# Mutating a nanobody against a STAS domain-containing protein

The target, a STAS domain-containing protein from Micromonosporaceae: MTAATVDIGTHSDGTVIIAPHGDLGDDDAVDLRRTLIQAIRHTRPLRLVLDLGDVGELDPINLGTLAAACHLGDDHQVAVFLDHPRPEVANRLTAAGVPAHRMRHII

The starting nanobody, numbered sequentially along its chain: QLQLVESGGGLVQAGGSMRLSCAASGSVSNFLMGWHRQAPGKQRELVAAILGGLTSYDDSVKGRFTISRDNTKNTVYLQMNSLKVEDTAVYYCAREDASGGKVDTYWGQGTQVTVSS

This is the structural model for those sequences.
């Protein structure tokens, strides 16, 4: 199983962007979860964006991780956004508990 | 004031390996840390970055370079394998402080890597 590749960056406005590419399987979940917790609790950018525009399959563990990150962000004044999910992915994220306002630019 | 000091550069033959170190005078653990490089006549480009458990690489170095860090030593590393002449550049360590509504970027002075054929 090939691990997903990721692009990581920042914008001058303080936004941290994580852009995974390919499928996010259970092998990816530990590193993603640890990174999100560290970013939200310790780095504390004003905004943390996960760009899902190049994400194909998203397994249930990673869905739950993203939903938990949105709620953890609310507790730590980090606005977490999930950008460019495909409509099927957006529906699954909604079912996993992601608030609608955290999903942007559904493609 | 944060200081970043790169070391480990030098001359190496193509196909060889080299490890760069970036010693920070402060924490590296809660920040996006990166290695950038600038070849003669070229723009500085991001080579590798690390945030939490995630690493990111420019396509030209994937599979050959590995970024890592030691949070107890406040040090970031770049392991460079299978070096090519086109990897010749000055390599810079950077820390991006993305707290709040802005990014403050801190740069080292750079270390030269020269790859000869």
């Amino acid at each position: 199983m090939t691990a997903a590749t990721v692009d990581i960056g920042t914008h001058s406005d303080g936004t941290v962007i994580i852009a995974p590419h390919g499928d996010l399987g259970d092998d990816d979940a530990v590193d993603l979860r640890r990174t999100l917790i560290q970013a939200i609790r310790h780095t504390r950018p004003l905004r943390l964006v996960l760009d899902l525009g190049d994400v194909g399959e998203l397994d249930p563990i990673n869905l739950g991780t993203l939903a938990a990150a949105c709620h953890l962000g609310d507790d730590h004044q980090v606005a977490v956004f999930l950008d460019h999910p495909r409509p099927e992915v957006a529906n699954r994220l909604t079912a996993a508990g992601v608030p609608a306002h955290r999903m942007r630019h559904i493609i | 004031q944060l200081q970043l000091v790169e070391s480990g550069g030098g001359l190496v033959q193509a196909g060889g390996s080299m490890r760069l170190s970036c010693a920070a005078s402060g924490s590296v653990s809660n920040f996006l840390m990166g290695w950038h490089r600038q070849a003669p006549g070229k723009q500085r480009e991001l080579v590798a970055a690390i945030l939490g458990g995630l690493t990111s690489y420019d396509d030209s170095v994937k599979g050959r370079f590995t970024i890592s860090r030691d949070n107890t030593k406040n040090t970031v590393y770049l392991q460079m394998n299978s070096l090519k002449v086109e990897d010749t550049a000055v390599y810079y360590c950077a820390r991006e402080d993305a707290s709040g509504g802005k990014v403050d970027t801190y740069w080292g002075q750079g270390t030269q890597v020269t790859v000869s054929s």

All structures and effects on binding here are computed estimates, not measurements.

## Thr30, Thr52 and Met100

With threonine in place of both Asn30 and Gly52, and methionine in place of Gly100, predicted binding deteriorates relative to the starting nanobody. Thr30 keeps asparagine's contacts, Met100 stays peripheral, and Thr52 gains contact with the target's Arg34, Thr35 and Gln38. These contacts do not explain the loss.

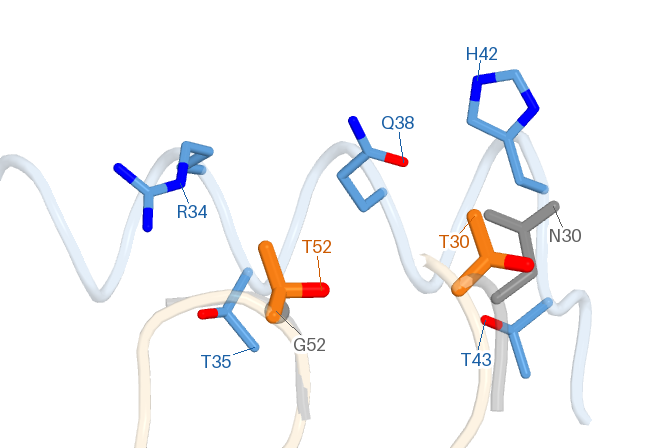
Thr30 and Thr52 near target Thr35, Gln38 and His42, with old side chains gray, new ones orange and target residues blue. Only one of the repeated predictions is pictured each time, with dashes for its possible hydrogen bonds; some don't hold up in repeat predictions, and the text doesn't count them.

## Leu30, Trp32 and Asn102

Swap in leucine for Asn30, tryptophan for Leu32 and asparagine for Lys102, and the nanobody ends up a far weaker predicted binder. The model cannot place it reliably. Leu32 lies against the target's Ile8 and Gly9, where tryptophan may be too bulky, though no mutation is isolated here.

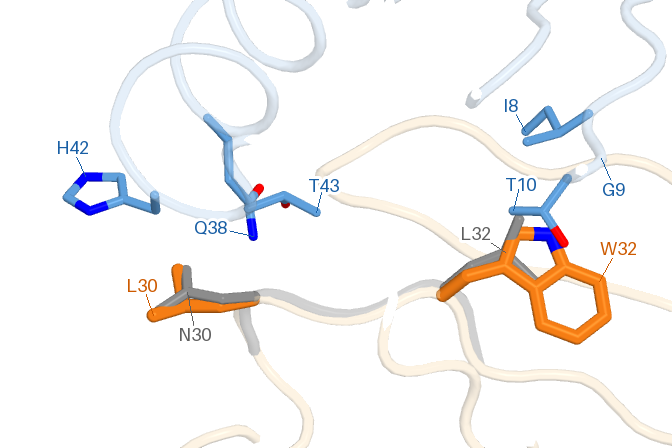
Leu30 and Trp32 overlaid on the earlier pose, near target Ile8, Gly9 and His42.

## Met55

Methionine in place of Thr55 is about neutral for predicted binding and is not kept. Either side chain only grazes the target's Val6 and Ile8, so a greasier one presumably has little to grip.

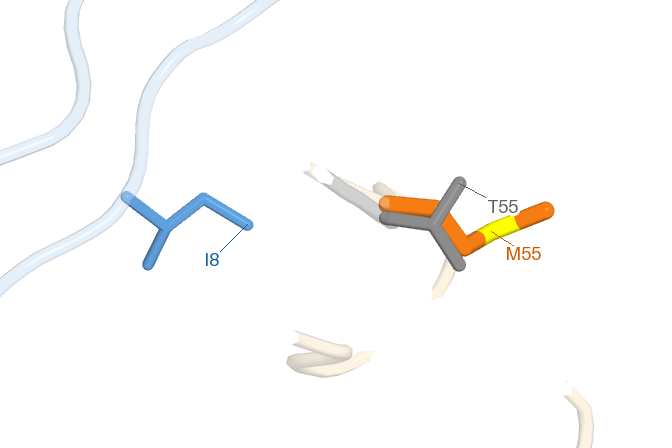
Methionine in place of Thr55, near target Ile8.

## Gln51

With glutamine in place of Leu51, predicted binding trails far behind that of the starting design, and no dependable pose emerges. Leucine nestles against the target's Ile8 and Thr35, between a strand and a helix. A polar amide probably pays heavily to shed its water there.

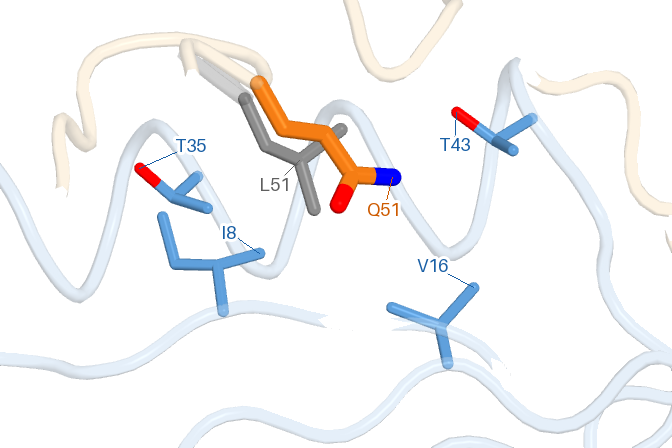
Gln51 overlaid on the earlier pose, near target Ile8 and Thr35.

## Arg101

Arginine in place of Gly101 greatly weakens predicted binding, leaving the pose uncertain. Glycine skims the target's Ser12, Asp13, Gly14 and Leu46. The nanobody's CDR3 loop may need its small size or backbone freedom.

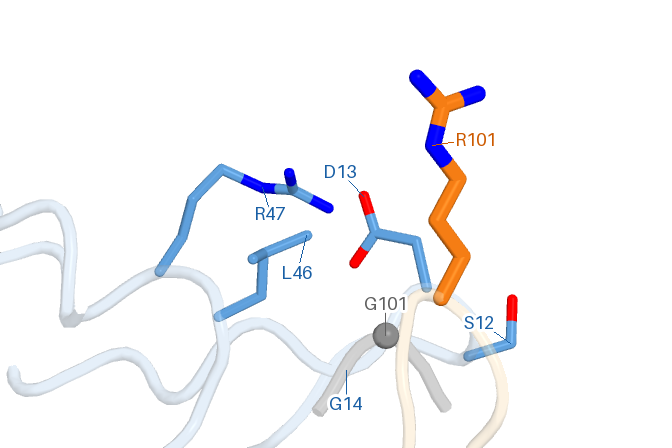
Arg101 overlaid on the earlier pose, near target Asp13 and Leu46.

## Gly98, Gln99 and Ser101

After glycine replaces Ala98, glutamine replaces Ser99 and serine replaces Gly101, expected affinity is far lower. No reliable pose remains, although the original residues touch the target only lightly. Losing Gly101 again suggests that loop shape matters, but the other mutations may contribute.

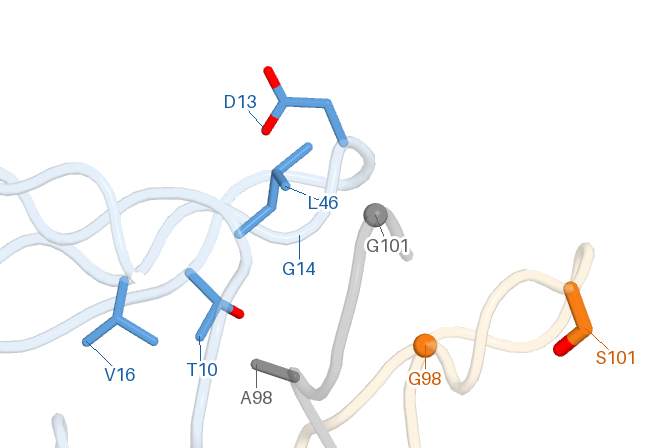
Gly98 and Ser101 overlaid on the earlier pose, near target Thr10, Gly14 and Leu46.

## Gln96

With glutamine in place of Glu96, predicted binding improves, and this variant becomes the best design so far. Both residues hydrogen-bond to the target's Thr10, so the benefit plausibly comes from keeping that bond without burying a charge. The gain survives the loss of a backbone hydrogen bond from the nanobody's Leu54 to target Thr35.

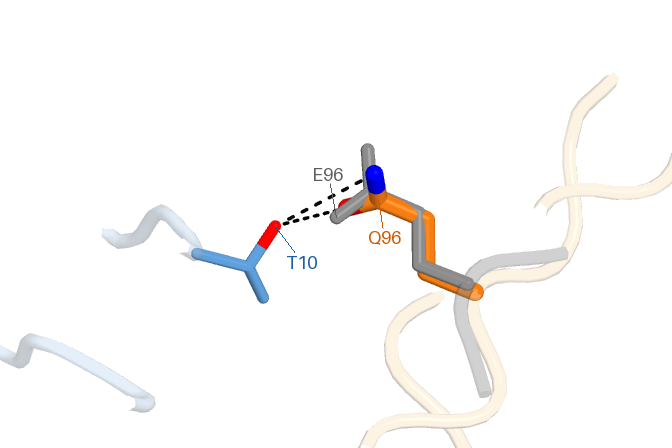
Glutamine in place of Glu96, beside target Thr10.

## Asp96, Ser102 and Thr103

Put aspartate in place of Gln96, serine in place of Lys102 and threonine in place of Val103, and the modelled binding ends up weaker. Asp96 still bonds to target Thr10, while position 103 trades its Thr10 contact for hydrogen bonds to the target's backbone at His11, Ser12 and Gly14. The restored negative charge may outweigh those bonds.

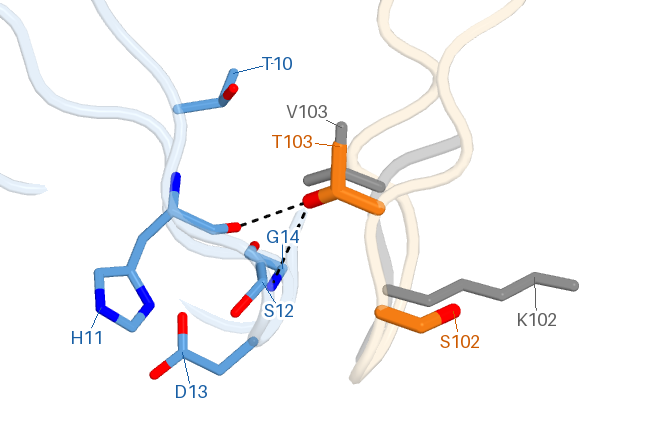
Ser102 and Thr103 beside target His11, Ser12 and Gly14.

## Asn29, Asn33 and Gly98

Asparagine in place of both Ser29 and Met33, with glycine in place of Ala98, is strongly unfavorable for predicted binding. The pose shifts: Gly98 makes backbone hydrogen bonds to the target's His42, Thr43 and Arg44, but the nanobody's Leu32 and Leu51 leave target Ile8. The new bonds apparently fail to compensate for the rearrangement.

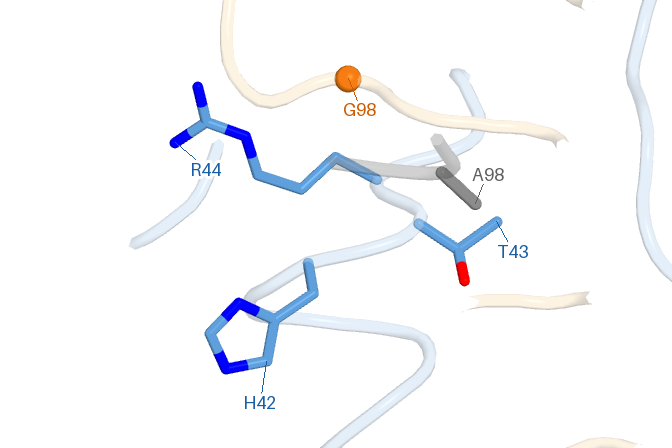
Gly98 near target His42, Thr43 and Arg44, with the old binder overlaid on the new pose.

## Lys53, Arg102 and His103

The variant with lysine in place of Gly53, arginine in place of Lys102 and histidine in place of Val103 falls far behind the best design so far in predicted binding. Where glycine's backbone bonds to target Thr35, lysine instead brings positive charge near target Arg34, probably causing repulsion. The nanobody's Leu51 and Leu54 also lose hydrophobic contacts.

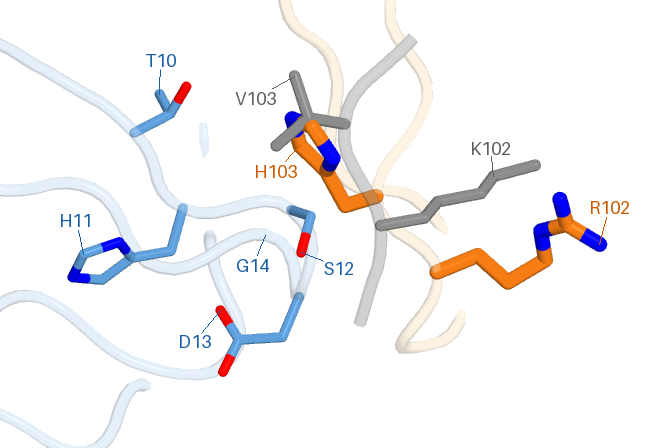
Arg102 and His103 with target Thr10, Ser12 and Gly14.

## Gln52 and Ala55

Glutamine in place of Gly52, with alanine in place of Thr55, weakens predicted binding. Gln52 reaches the target's helix and hydrogen-bonds to Thr43 and the Gln38 backbone. However, the nanobody's Gly53 and Gly100 lose backbone bonds and its Leu54 leaves target Asp31, which may cost more than glutamine earns.

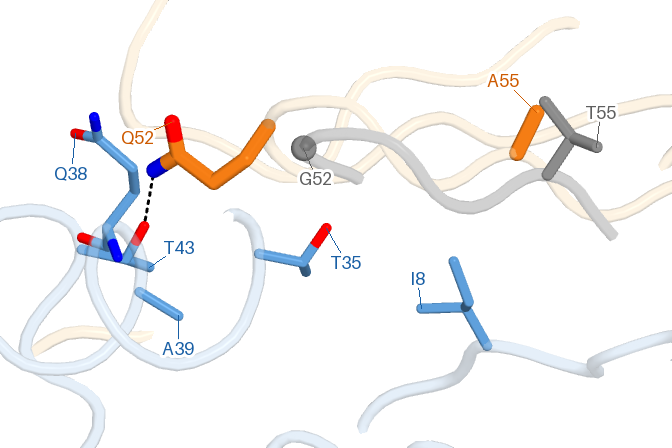
Gln52 and Ala55 with target Ile8, Gln38 and Thr43.

## Gln51, Tyr56 and Phe99

Once glutamine replaces Leu51, tyrosine replaces Ser56 and phenylalanine replaces Ser99, computed affinity is much lower, with no trustworthy pose. The original serines bond to the target's backbone at Val6 and Thr43, respectively. Because Gln51 is damaging alone, this variant says little about the aromatic residues.

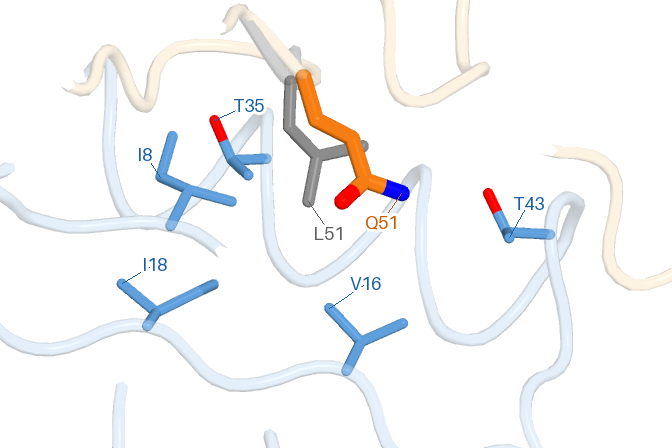
Gln51 overlaid on the earlier pose, near target Ile8, Ile18 and Thr35.

## Asp30 and Phe98

With aspartate in place of Asn30 and phenylalanine in place of Ala98, predicted binding improves, and both mutations join Gln96. Alanine hardly reaches the target, whereas the ring covers its Thr10, Gly14, Val16, Thr43 and Pro45. Asp30 keeps the contacts with target His42 and Thr43 but loses a bond to Gln38. Burying the ring is the likelier benefit, although neither mutation is isolated and the nanobody's Lys62 also gains a salt bridge to target Asp7.

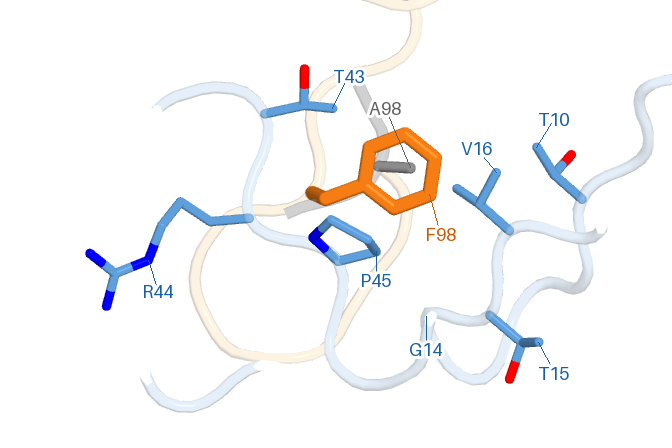
Phenylalanine in place of Ala98, among target Thr10, Val16 and Pro45.

## His51, His52 and Gln98

Swap in histidine for both Leu51 and Gly52, and glutamine for Phe98, and the nanobody becomes a much weaker predicted binder without a settled pose. Two hydrophobic side chains turn polar together, probably undermining its hold on both the target's Thr35 and the patch around its Val16.

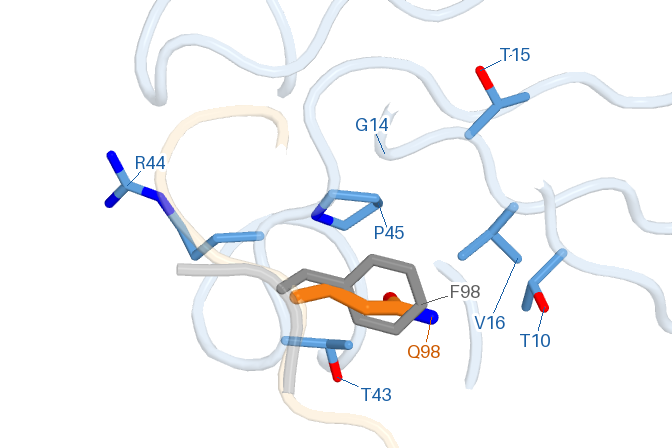
Gln98 overlaid on the earlier pose, near target Thr10, Val16 and Pro45.

## Tyr31, Val32 and Tyr52

Tyrosine in place of both Phe31 and Gly52, with valine in place of Leu32, is favorable for predicted binding, and all three are carried forward. Tyr31 remains peripheral, while Val32 meets target Thr10. Tyr52 lies along the target's Thr35, Gln38 and Ala39, hydrogen-bonding to Thr43 and the Gln38 backbone, although the nanobody loses some backbone bonds to that helix.

The earlier Gln52 variant makes the same hydrogen bonds from this position yet fares worse. The broad, rigid ring may therefore matter, but the accompanying mutations could share the credit.

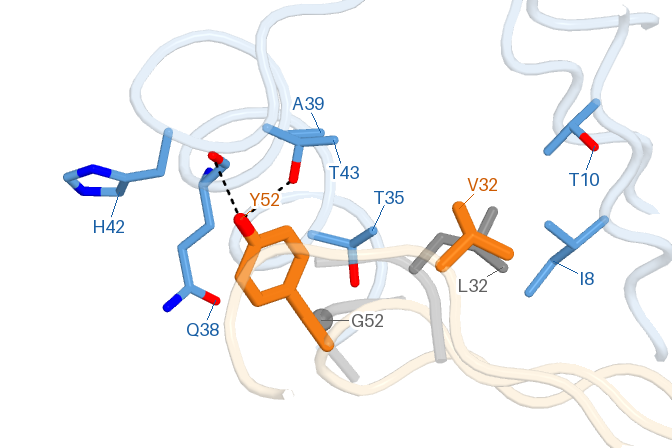
Val32 and Tyr52 with target Thr10, Gln38, Ala39 and Thr43.

## Ser30

With serine in place of Asp30, predicted binding resembles that of the best design so far, so aspartate stays. Both touch the target's His42 and bond to its Thr43 through their own backbone, which probably explains the tolerance.

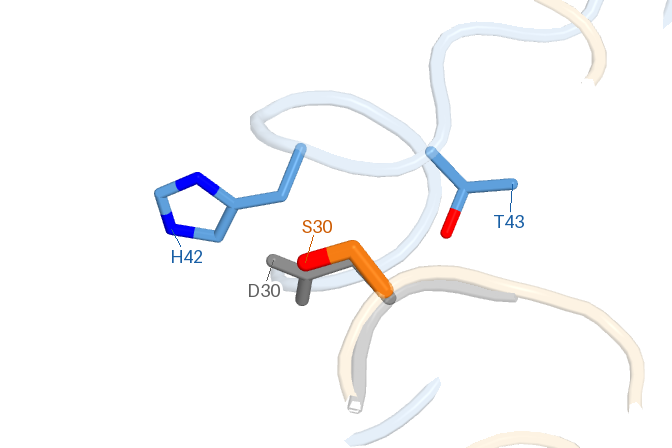
Serine in place of Asp30, beside target His42 and Thr43.

## Gly56 and Ile103

Glycine in place of Ser56, with isoleucine in place of Val103, sharply weakens predicted binding. Gly56 gives up close contact with the target's Asp7 and Ile8, including a hydrogen bond to the Ile8 backbone. Ile103 still touches target Ser12 but loses the backbone pairing with it. Either loss could be responsible.

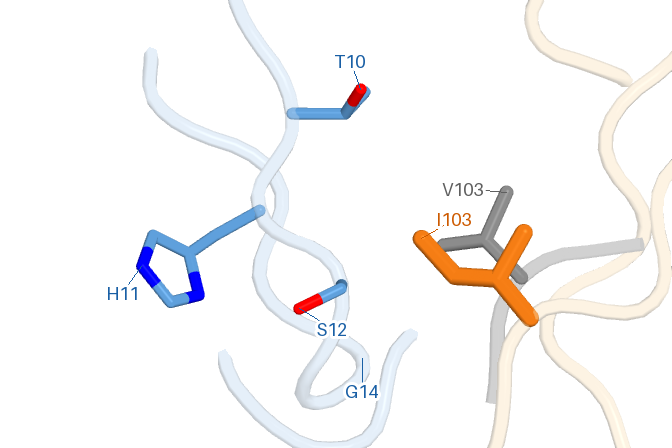
Isoleucine in place of Val103, near target Thr10 and Ser12.

## Arg51, Phe52 and Pro53

After arginine replaces Leu51, phenylalanine replaces Tyr52 and proline replaces Gly53, expected affinity is far lower and the pose is unresolved. Plausible causes include a charge where leucine meets target Thr35, loss of tyrosine's hydrogen-bonding hydroxyl, and a constrained CDR2 backbone.

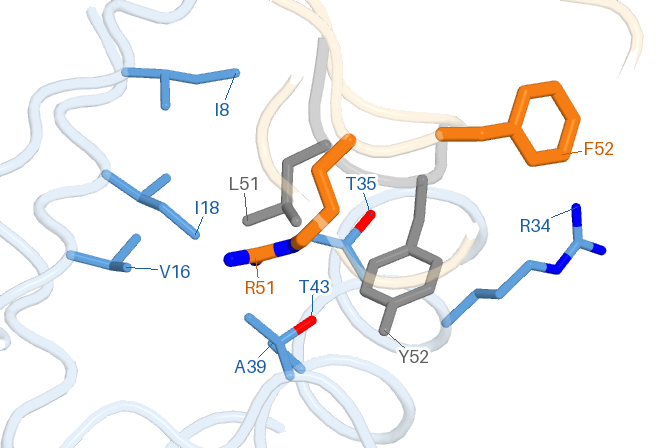
Arg51 and Phe52 overlaid on the earlier pose, near target Ile8, Thr35 and Thr43.

## The final design and what the target favors

The best design overall carries Asp30, Tyr31, Val32, Tyr52, Gln96 and Phe98. It has a confidently modelled interface and is predicted to bind far better than the starting nanobody.

Its sequence: QLQLVESGGGLVQAGGSMRLSCAASGSVSDYVMGWHRQAPGKQRELVAAILYGLTSYDDSVKGRFTISRDNTKNTVYLQMNSLKVEDTAVYYCARQDFSGGKVDTYWGQGTQVTVSS

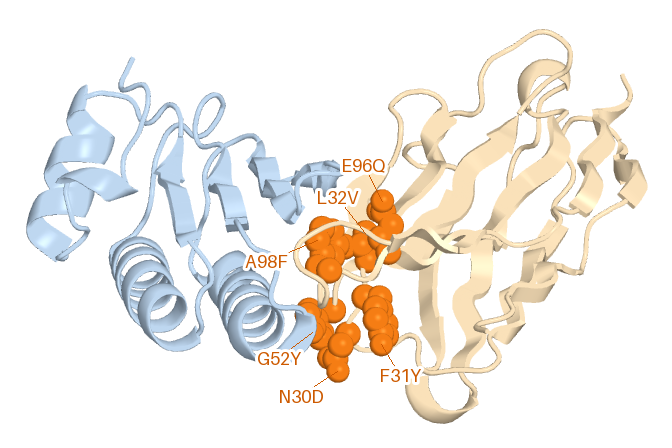
The final complex, with the target pale blue, the nanobody pale orange and side chains that differ from the start as orange spheres.

The predictions favor a nanobody that covers the target's helix around Thr35 with hydrophobic Leu51 and Leu54 and aromatic Tyr52, and fills the patch at target Val16 and Pro45 with Phe98. Support for both rings comes from combined mutations. Along the target's strands and adjoining loop, the favored hydrogen bonds run from neutral Gln96 to Thr10, from small, polar Ser56 to the Ile8 backbone, and from the Val103 backbone to Ser12.

Nanobody positions 30 and 55 tolerate some change. The predictions argue against a polar residue at 51 or replacing Gly101 and, less directly, against negative charge at 96 or positive charge near target Arg34. Extra hydrogen bonds alone do not ensure better predicted binding, especially when existing contacts are lost.